Nanobody binding to a lipocalin-like protein from Cellvibrionales

The starting design is a 123-residue nanobody (VHH) for which prediction finds no reliable placement on its target, a lipocalin-like domain-containing protein from Cellvibrionales. All structures and binding effects described here are computed, and none is measured.

The target sequence, possibly one domain of the protein: MQNCPISGAATIITADDIIGAWELREWRIEYEDGKIRHPFGTNACGQILYTHDHRMSAVIMRKTRTRFEQESVRRLTTDQKAYAFDGYFHYSGKWLIEKNQDLVHSVEFSLNPDFIGTKQRRHAALSGSSSLVLSAQEKDNVGVIRHHFLEWQR

The starting nanobody: QVQLQESGGGLVQAGGSLRLSCTTSGLGGRNVVLSWFRQAPGEEREFVGAISNVDGETDYADSVKGRFTISRDNAKNTFYLQMNSLKTEDTAVYYCAAEFFGFFGPKRPVIYWGQGTQVTVSS

Here is the predicted structure of the unmutated complex.
């Protein structure tokens, strides 16, 4: 079987290719045994912004978020706060793209404080000008490998 | 503290049915996946199925699809594995688990396990 060259024309992604606003199509986790999970459901929504001066912001949330309808945020229970925290993801900071196609987010602001000051690396795959897949893997606390895929569109 | 406790295991004849329960505490409204796994003697722990604690989406291993159903009762903090058309191959210790998600962060995801309940399917 004839294959395309290993380094095709679409393997070099520049900052200009990334700049702009993107909307989330899907966030999934693929496991090595074939299991697939959607942490925020199959309808997760989100937005990622990349600016020409190398700032970025990413937000992902569950499409359905039950409103608390409290008079004051101070009246929320611990469980309500956990619900709100667990259904919403955000960080922002600086970005760059490296020659190995890693999109690096240098986190300055985050809902989860453990992200602050970290570098979050994602492999970037671009299809045309309108489809961006960011991926990375992690190990859980028992050593199981989880492959995250985030599919962004514009 | 997150705690999980299985119950409902026992001896059942092939073709029969059994319902397992997993009573949970410490989950609140957290975004977790509630799962059943099983382990037969001499084998690795095998995924059986899962349900999302938030939106109720389910997923099943191919070996149990159409025979097993996962459901939940949030008022009782309990989720269930309904096992129908049981086969001798379903004999195992069944575990419930709660998996919390992390996303590309400095912390790994956390999974909590129950102690297990024996299911024995006789011919």
């Amino acid at each position: 079987m004839q294959n395309c060259p290993i380094s095709g024309a679409a393997t070099i992604i520049t900052a200009d290719d990334i700049i702009g606003a993107w909307e989330l199509r899907e966030w999934r986790i693929e496991y090595e045994d074939g299991k697939i999970r959607h942490p925020f459901g199959t309808n997760a929504c989100g937005q990622i912004l990349y600016t020409h001066d190398h700032r970025m912001s990413a937000v992902i949330m569950r499409k359905t978020r039950t409103r608390f309808e409290q008079e004051s945020v101070r009246r929320l229970t611990t469980d309500q706060k956990a619900y709100a925290f667990d259904g919403y993801f955000h960080y922002s900071g600086k970005w760059l793209i490296e020659k190995n196609q890693d999109l690096v987010h240098s986190v300055e602001f985050s809902l989860n404080p453990d992200f602050i000051g970290t570098k979050q690396r994602r492999h970037a795959a671009l299809s045309g000008s309108s489809s961006l897949v960011l991926s990375a893997q992690e190990k859980d606390n028992v050593g199981v490998i989880r492959h995250h895929f985030l599919e962004w569109q514009r | 503290q997150v705690q999980l406790q299985e119950s409902g295991g026992g001896l059942v004849q092939a073709g029969g049915s059994l319902r397992l329960s997993c009573t949970t505490s410490g989950l609140g409204g957290r975004n977790v996946v509630l799962s059943w796994f099983r382990q037969a003697p001499g084998e690795e722990r095998e995924f059986v199925g899962a349900i999302s604690n938030v939106d109720g989406e389910t997923d099943y291993a191919d070996s149990v699809k159409g025979r097993f159903t996962i459901s939940r009762d949030n008022a009782k903090n309990t989720f269930y594995l309904q096992m129908n058309s049981l086969k001798t191959e379903d004999t195992a210790v069944y575990y419930c688990a709660a998996e919390f998600f992390g996303f590309f962060g400095p912390k790994r995801p956390v999974i909590y396990w129950g102690q297990g309940t024996q299911v024995t399917v006789s011919s």

Numbering runs sequentially along each chain and follows no antibody scheme. Each mutant carries a replacement in the nanobody and is compared with the template, the best design so far, from which it is made.

1. G29Y, in CDR1, is expected to reduce affinity. A flexible glycine gives way to a bulky aromatic residue, but neither design can be placed reliably on the target, so contacts offer no explanation. The starting design remains the template.

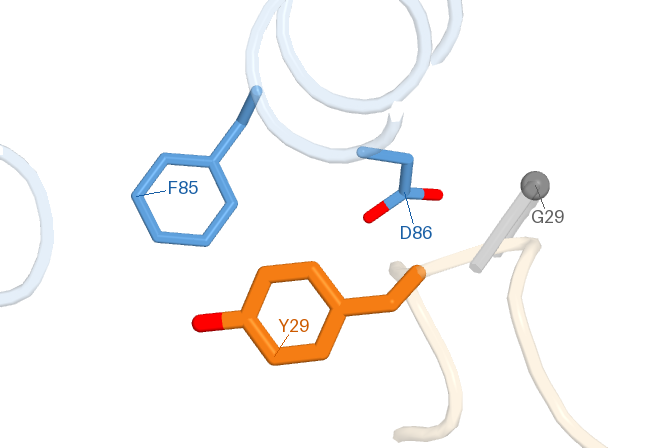
G29Y near target F85 and D86, with the old binder laid onto the new pose, the old side chain in gray, the new one in orange and target residues in blue. Each close-up shows one of several predicted models, with close polar atoms joined by dashes; the discussion ignores those that don't recur across predictions.

2. N31P, also in CDR1, is predicted to be deleterious. Proline removes both the side-chain amide and the backbone NH, although without a trustworthy pose for either design, no particular contact can be blamed. N31 stays.

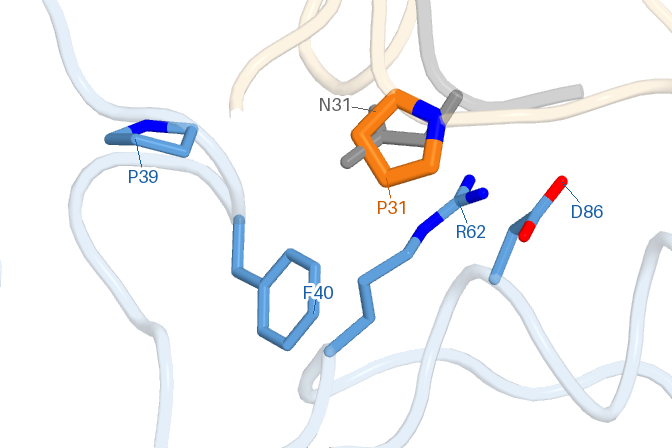
N31P with target P39, F40, R62 and D86.

3. With V110N in CDR3, computed binding goes down. A branched hydrophobic side chain becomes polar, but the placement is still too uncertain to show why that matters. The template keeps its valine.

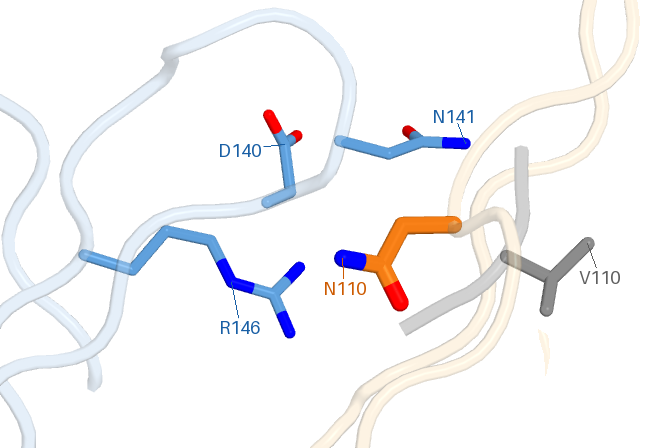
V110N with target D140, N141 and R146.

4. R108N, in CDR3, is computed to be unfavorable. The replacement shortens the side chain and removes a positive charge. Again there is no dependable interface to interpret, and the mutant is set aside.

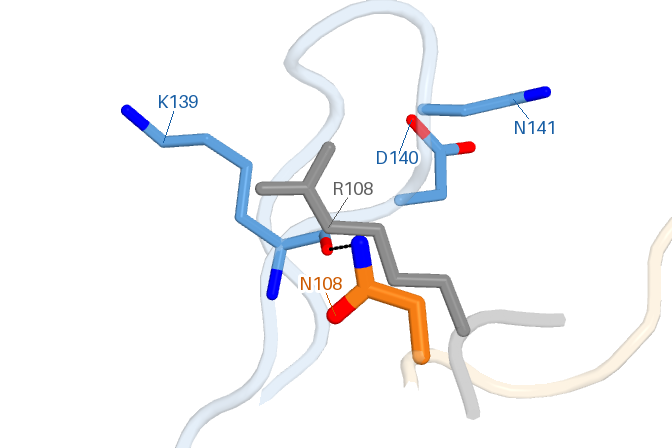
R108N with target K139, D140 and N141.

5. F101L, in CDR3, is expected to enhance affinity. The nanobody now takes up a credible pose, with its L101 resting against target R37 and P39. A smaller, nonplanar hydrophobic group may fit the arginine stem and proline ring better, though the phenylalanine has no reliable contacts for comparison. This mutant becomes the template.

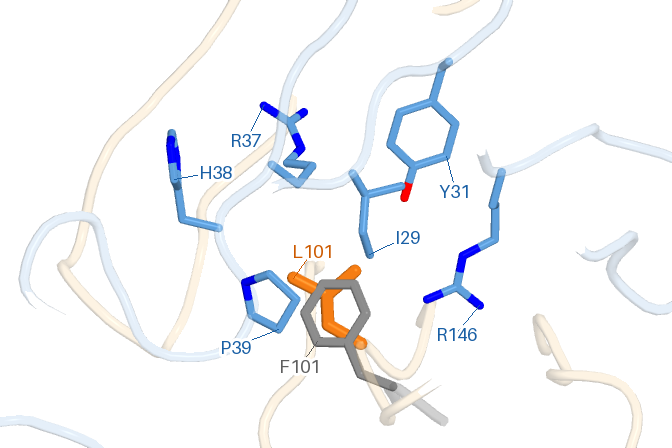
F101L with target I29, Y31, R37, H38, P39 and R146.

6. I111S, in CDR3, is predicted to be neutral. Isoleucine lies against target D140, whereas serine hydrogen-bonds to it, and both make a backbone hydrogen bond to target N141. Elsewhere, binder R30 gains contact with target A82 and a salt bridge to target D86, while binder V54 leaves target F40. The gains and losses may roughly cancel, and the template retains I111.

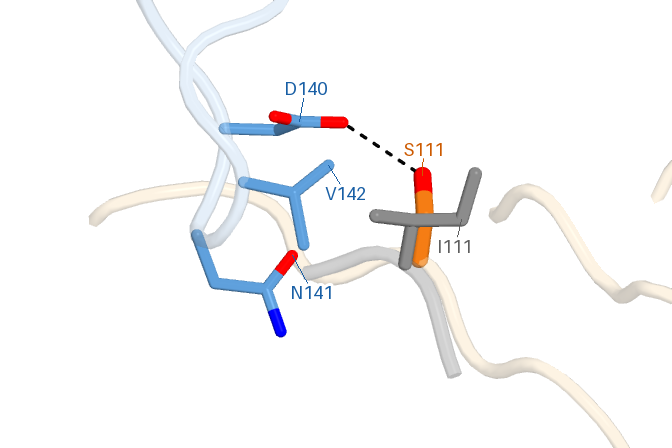
I111S with target D140, N141 and V142.

7. With V33E in CDR1, computed binding goes up. Valine only rests against target R37, while glutamate keeps that contact and adds a salt bridge. Binder R30 also engages target A82 and D86, while binder F47 and V54 lose touch with target K35 and F40, respectively. Since the same R30 and V54 changes accompany the neutral I111S, the new charge pair at position 33 is the likelier cause. V33E joins F101L in the template.

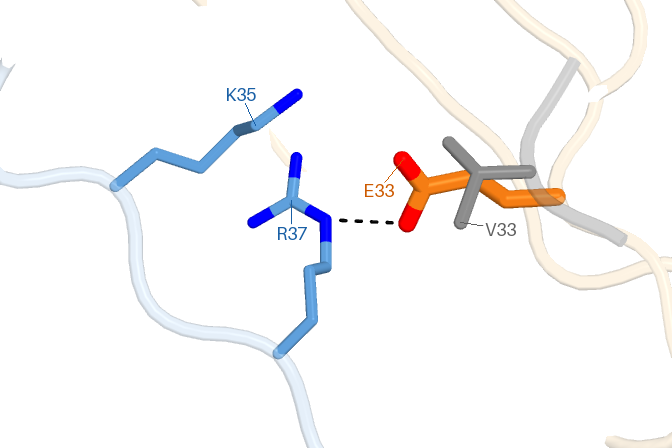
V33E with target K35 and R37.

8. N31P, made on this template, is predicted to be strongly deleterious. Binder N31 hydrogen-bonds to target R62 and the backbone of target P39, and it lies against target D86, to which its own backbone makes a hydrogen bond. With proline, the nanobody no longer has a dependable pose. Proline cannot donate hydrogen bonds and restricts the backbone, which probably dismantles this network. The template is unchanged.

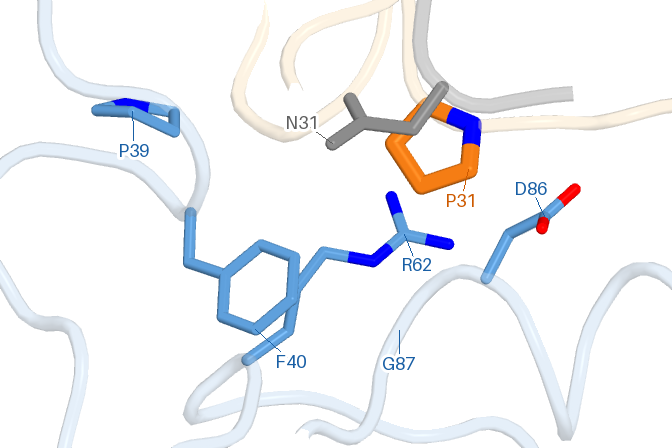
N31P with target P39, F40, R62, D86 and G87.

9. F104L, in CDR3, is computed to be unfavorable. Phenylalanine sits against target R122, A136 and H148. Leucine keeps these neighbors, adds target E138 and makes a backbone hydrogen bond to R122, so the contacts alone do not explain the result. A flat aromatic ring may suit the arginine and histidine better, and F104 is retained.

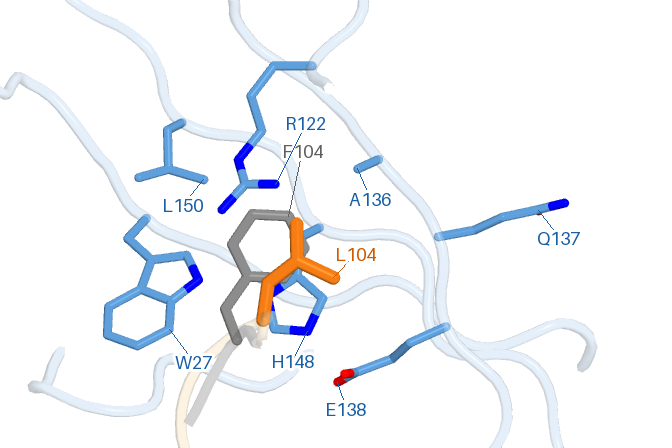
F104L with target W27, R122, A136, Q137, E138, H148 and L150.

10. N31D is expected to reduce affinity sharply. The template's asparagine links target P39, R62 and D86, whereas the mutant cannot be placed with confidence. Aspartate has nearly the same shape, but its side chain cannot donate a hydrogen bond and would bring negative charge close to target D86. Either effect could account for the loss, and N31 stays.

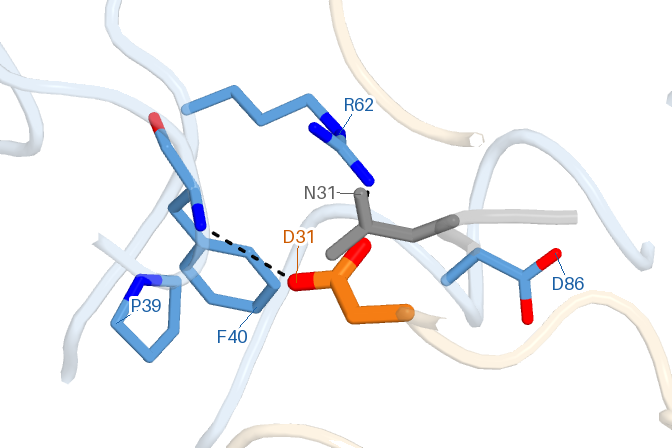
N31D with target P39, F40, R62 and D86.

11. With P109H in CDR3, computed binding goes down steeply. Proline nestles against target E138, K139, D140 and R146, and its backbone hydrogen-bonds to that of target N141. Histidine only grazes this stretch. Neighboring binder R108 also loses contact with target D140 and N141, although binder P106 gains target T118. The compact, rigid proline probably holds the loop in a shape that matches this surface, and the template keeps it.

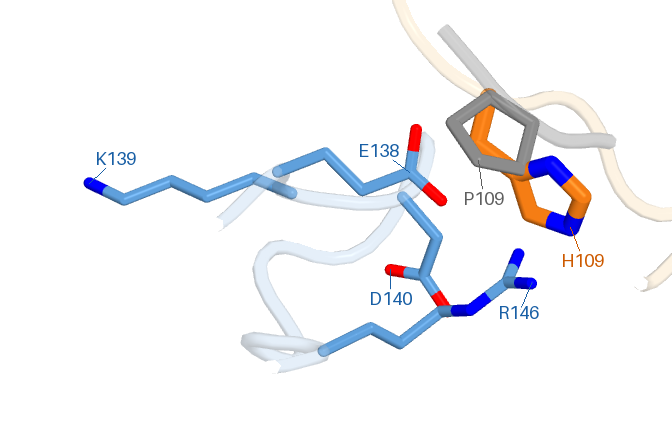
P109H with target E138, K139, D140 and R146.

12. K107G, in CDR3, is computed to be highly unfavorable. Lysine lies against target D114, whereas glycine makes no lasting contact. Binder L101 also loses a backbone hydrogen bond to target R146, while binder F47 picks up target K35 and R37. Removing a positive charge beside an aspartate and loosening the loop may both contribute. The replacement is dropped.

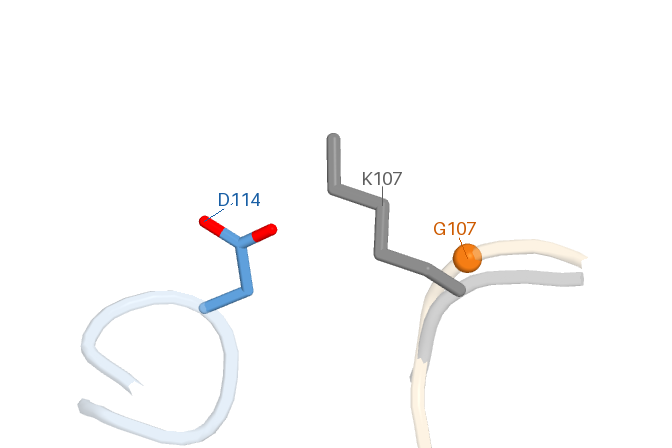
K107G with target D114.

13. G28R, in CDR1, is predicted to be beneficial. Glycine scarcely reaches target D79, but arginine lies against it. The opposite charges may help, although no salt bridge is modelled. In CDR3, binder G102 gains a backbone hydrogen bond to target R146 and binder F103 gains target R122 and A136, while binder R108 leaves target D140 and N141. Part of the benefit may therefore be indirect. G28R is added to the template.

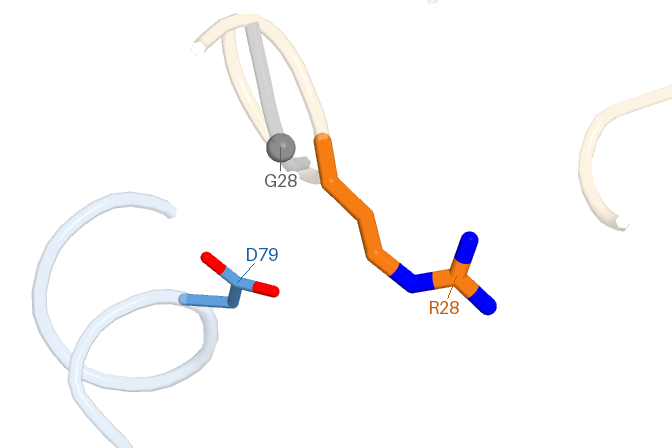
G28R with target D79.

14. G29Y, made on this template, is expected to reduce affinity. Glycine only brushes target Y83, whereas tyrosine rests on target D86. Binder E99 gains packing against target Y31, and binder V110 against target D140 and R146. However, binder D59, P106 and P109 lose packing against target R37, D114 and E138, respectively. Accommodating the ring may shift the nanobody at the expense of more useful contacts, and G29 remains.

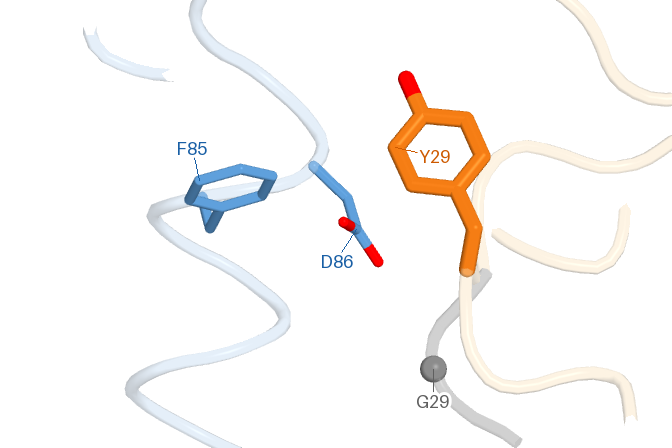
G29Y near target F85 and D86, with the old binder laid onto the new pose.

15. N31P, now in the presence of G28R, is predicted to be severely deleterious. The asparagine's hydrogen bonds to target P39, R62 and D86 give way to a complex with no reliable pose. The nearby binder R28 apparently cannot compensate, and the template stands.

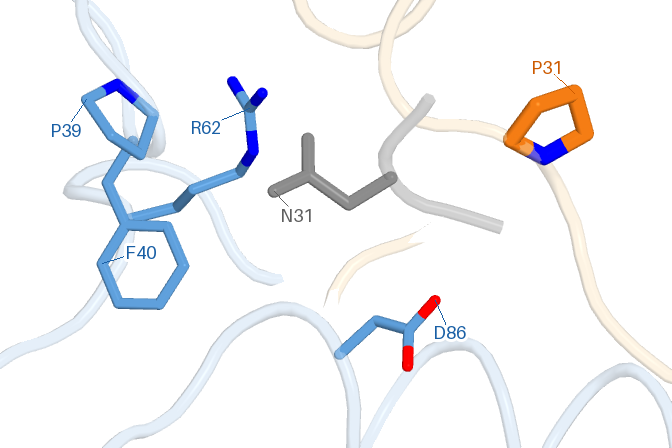
N31P near target P39, F40, R62 and D86, with the mutant laid onto the earlier design's pose.

The best design overall is G28R+V33E+F101L. Its predicted binding is far better than that of the starting nanobody, though confidence in the modelled interface is only moderate.

Its sequence: QVQLQESGGGLVQAGGSLRLSCTTSGLRGRNVELSWFRQAPGEEREFVGAISNVDGETDYADSVKGRFTISRDNAKNTFYLQMNSLKTEDTAVYYCAAEFLGFFGPKRPVIYWGQGTQVTVSS

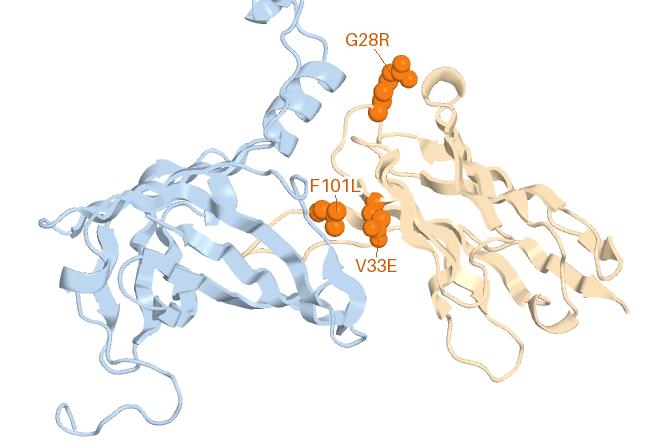
The whole final complex, with the target in pale blue, the binder in pale orange and side chains that differ from the start as orange spheres.

Against this target, the predictions favor a binder that matches charge patch by patch. Binder R28 lies against target D79, and binder R30 and K107 form salt bridges with target D86 and D114. Acidic side chains answer the target's arginines: binder E33 and D59 pair with target R37, binder D55 with target R62, and binder E99 with target R146, despite the like charge of target D140 nearby. Of these binder positions, only 28, 33 and 107 are probed by replacement. Within CDR1, the predictions also favor the neutral amide of N31, which links target P39, R62 and D86.

In CDR3, they favor leucine over phenylalanine at 101, beside target P39, but the reverse at 104, even though F104 makes only a backbone hydrogen bond, to target E138, in the final model. Binder F103 supplies aromatic packing against a patch including target W27, F89 and H148, binder P106 covers target D114, F115 and T118, and binder P109 fits along target E138 to N141. The replacements to avoid, by prediction, are proline or aspartate at 31, glycine at 107 and histidine at 109, and less severely tyrosine at 29 and leucine at 104. Asparagine at 108 or 110 is also disfavored, though that evidence comes only from designs with uncertain poses.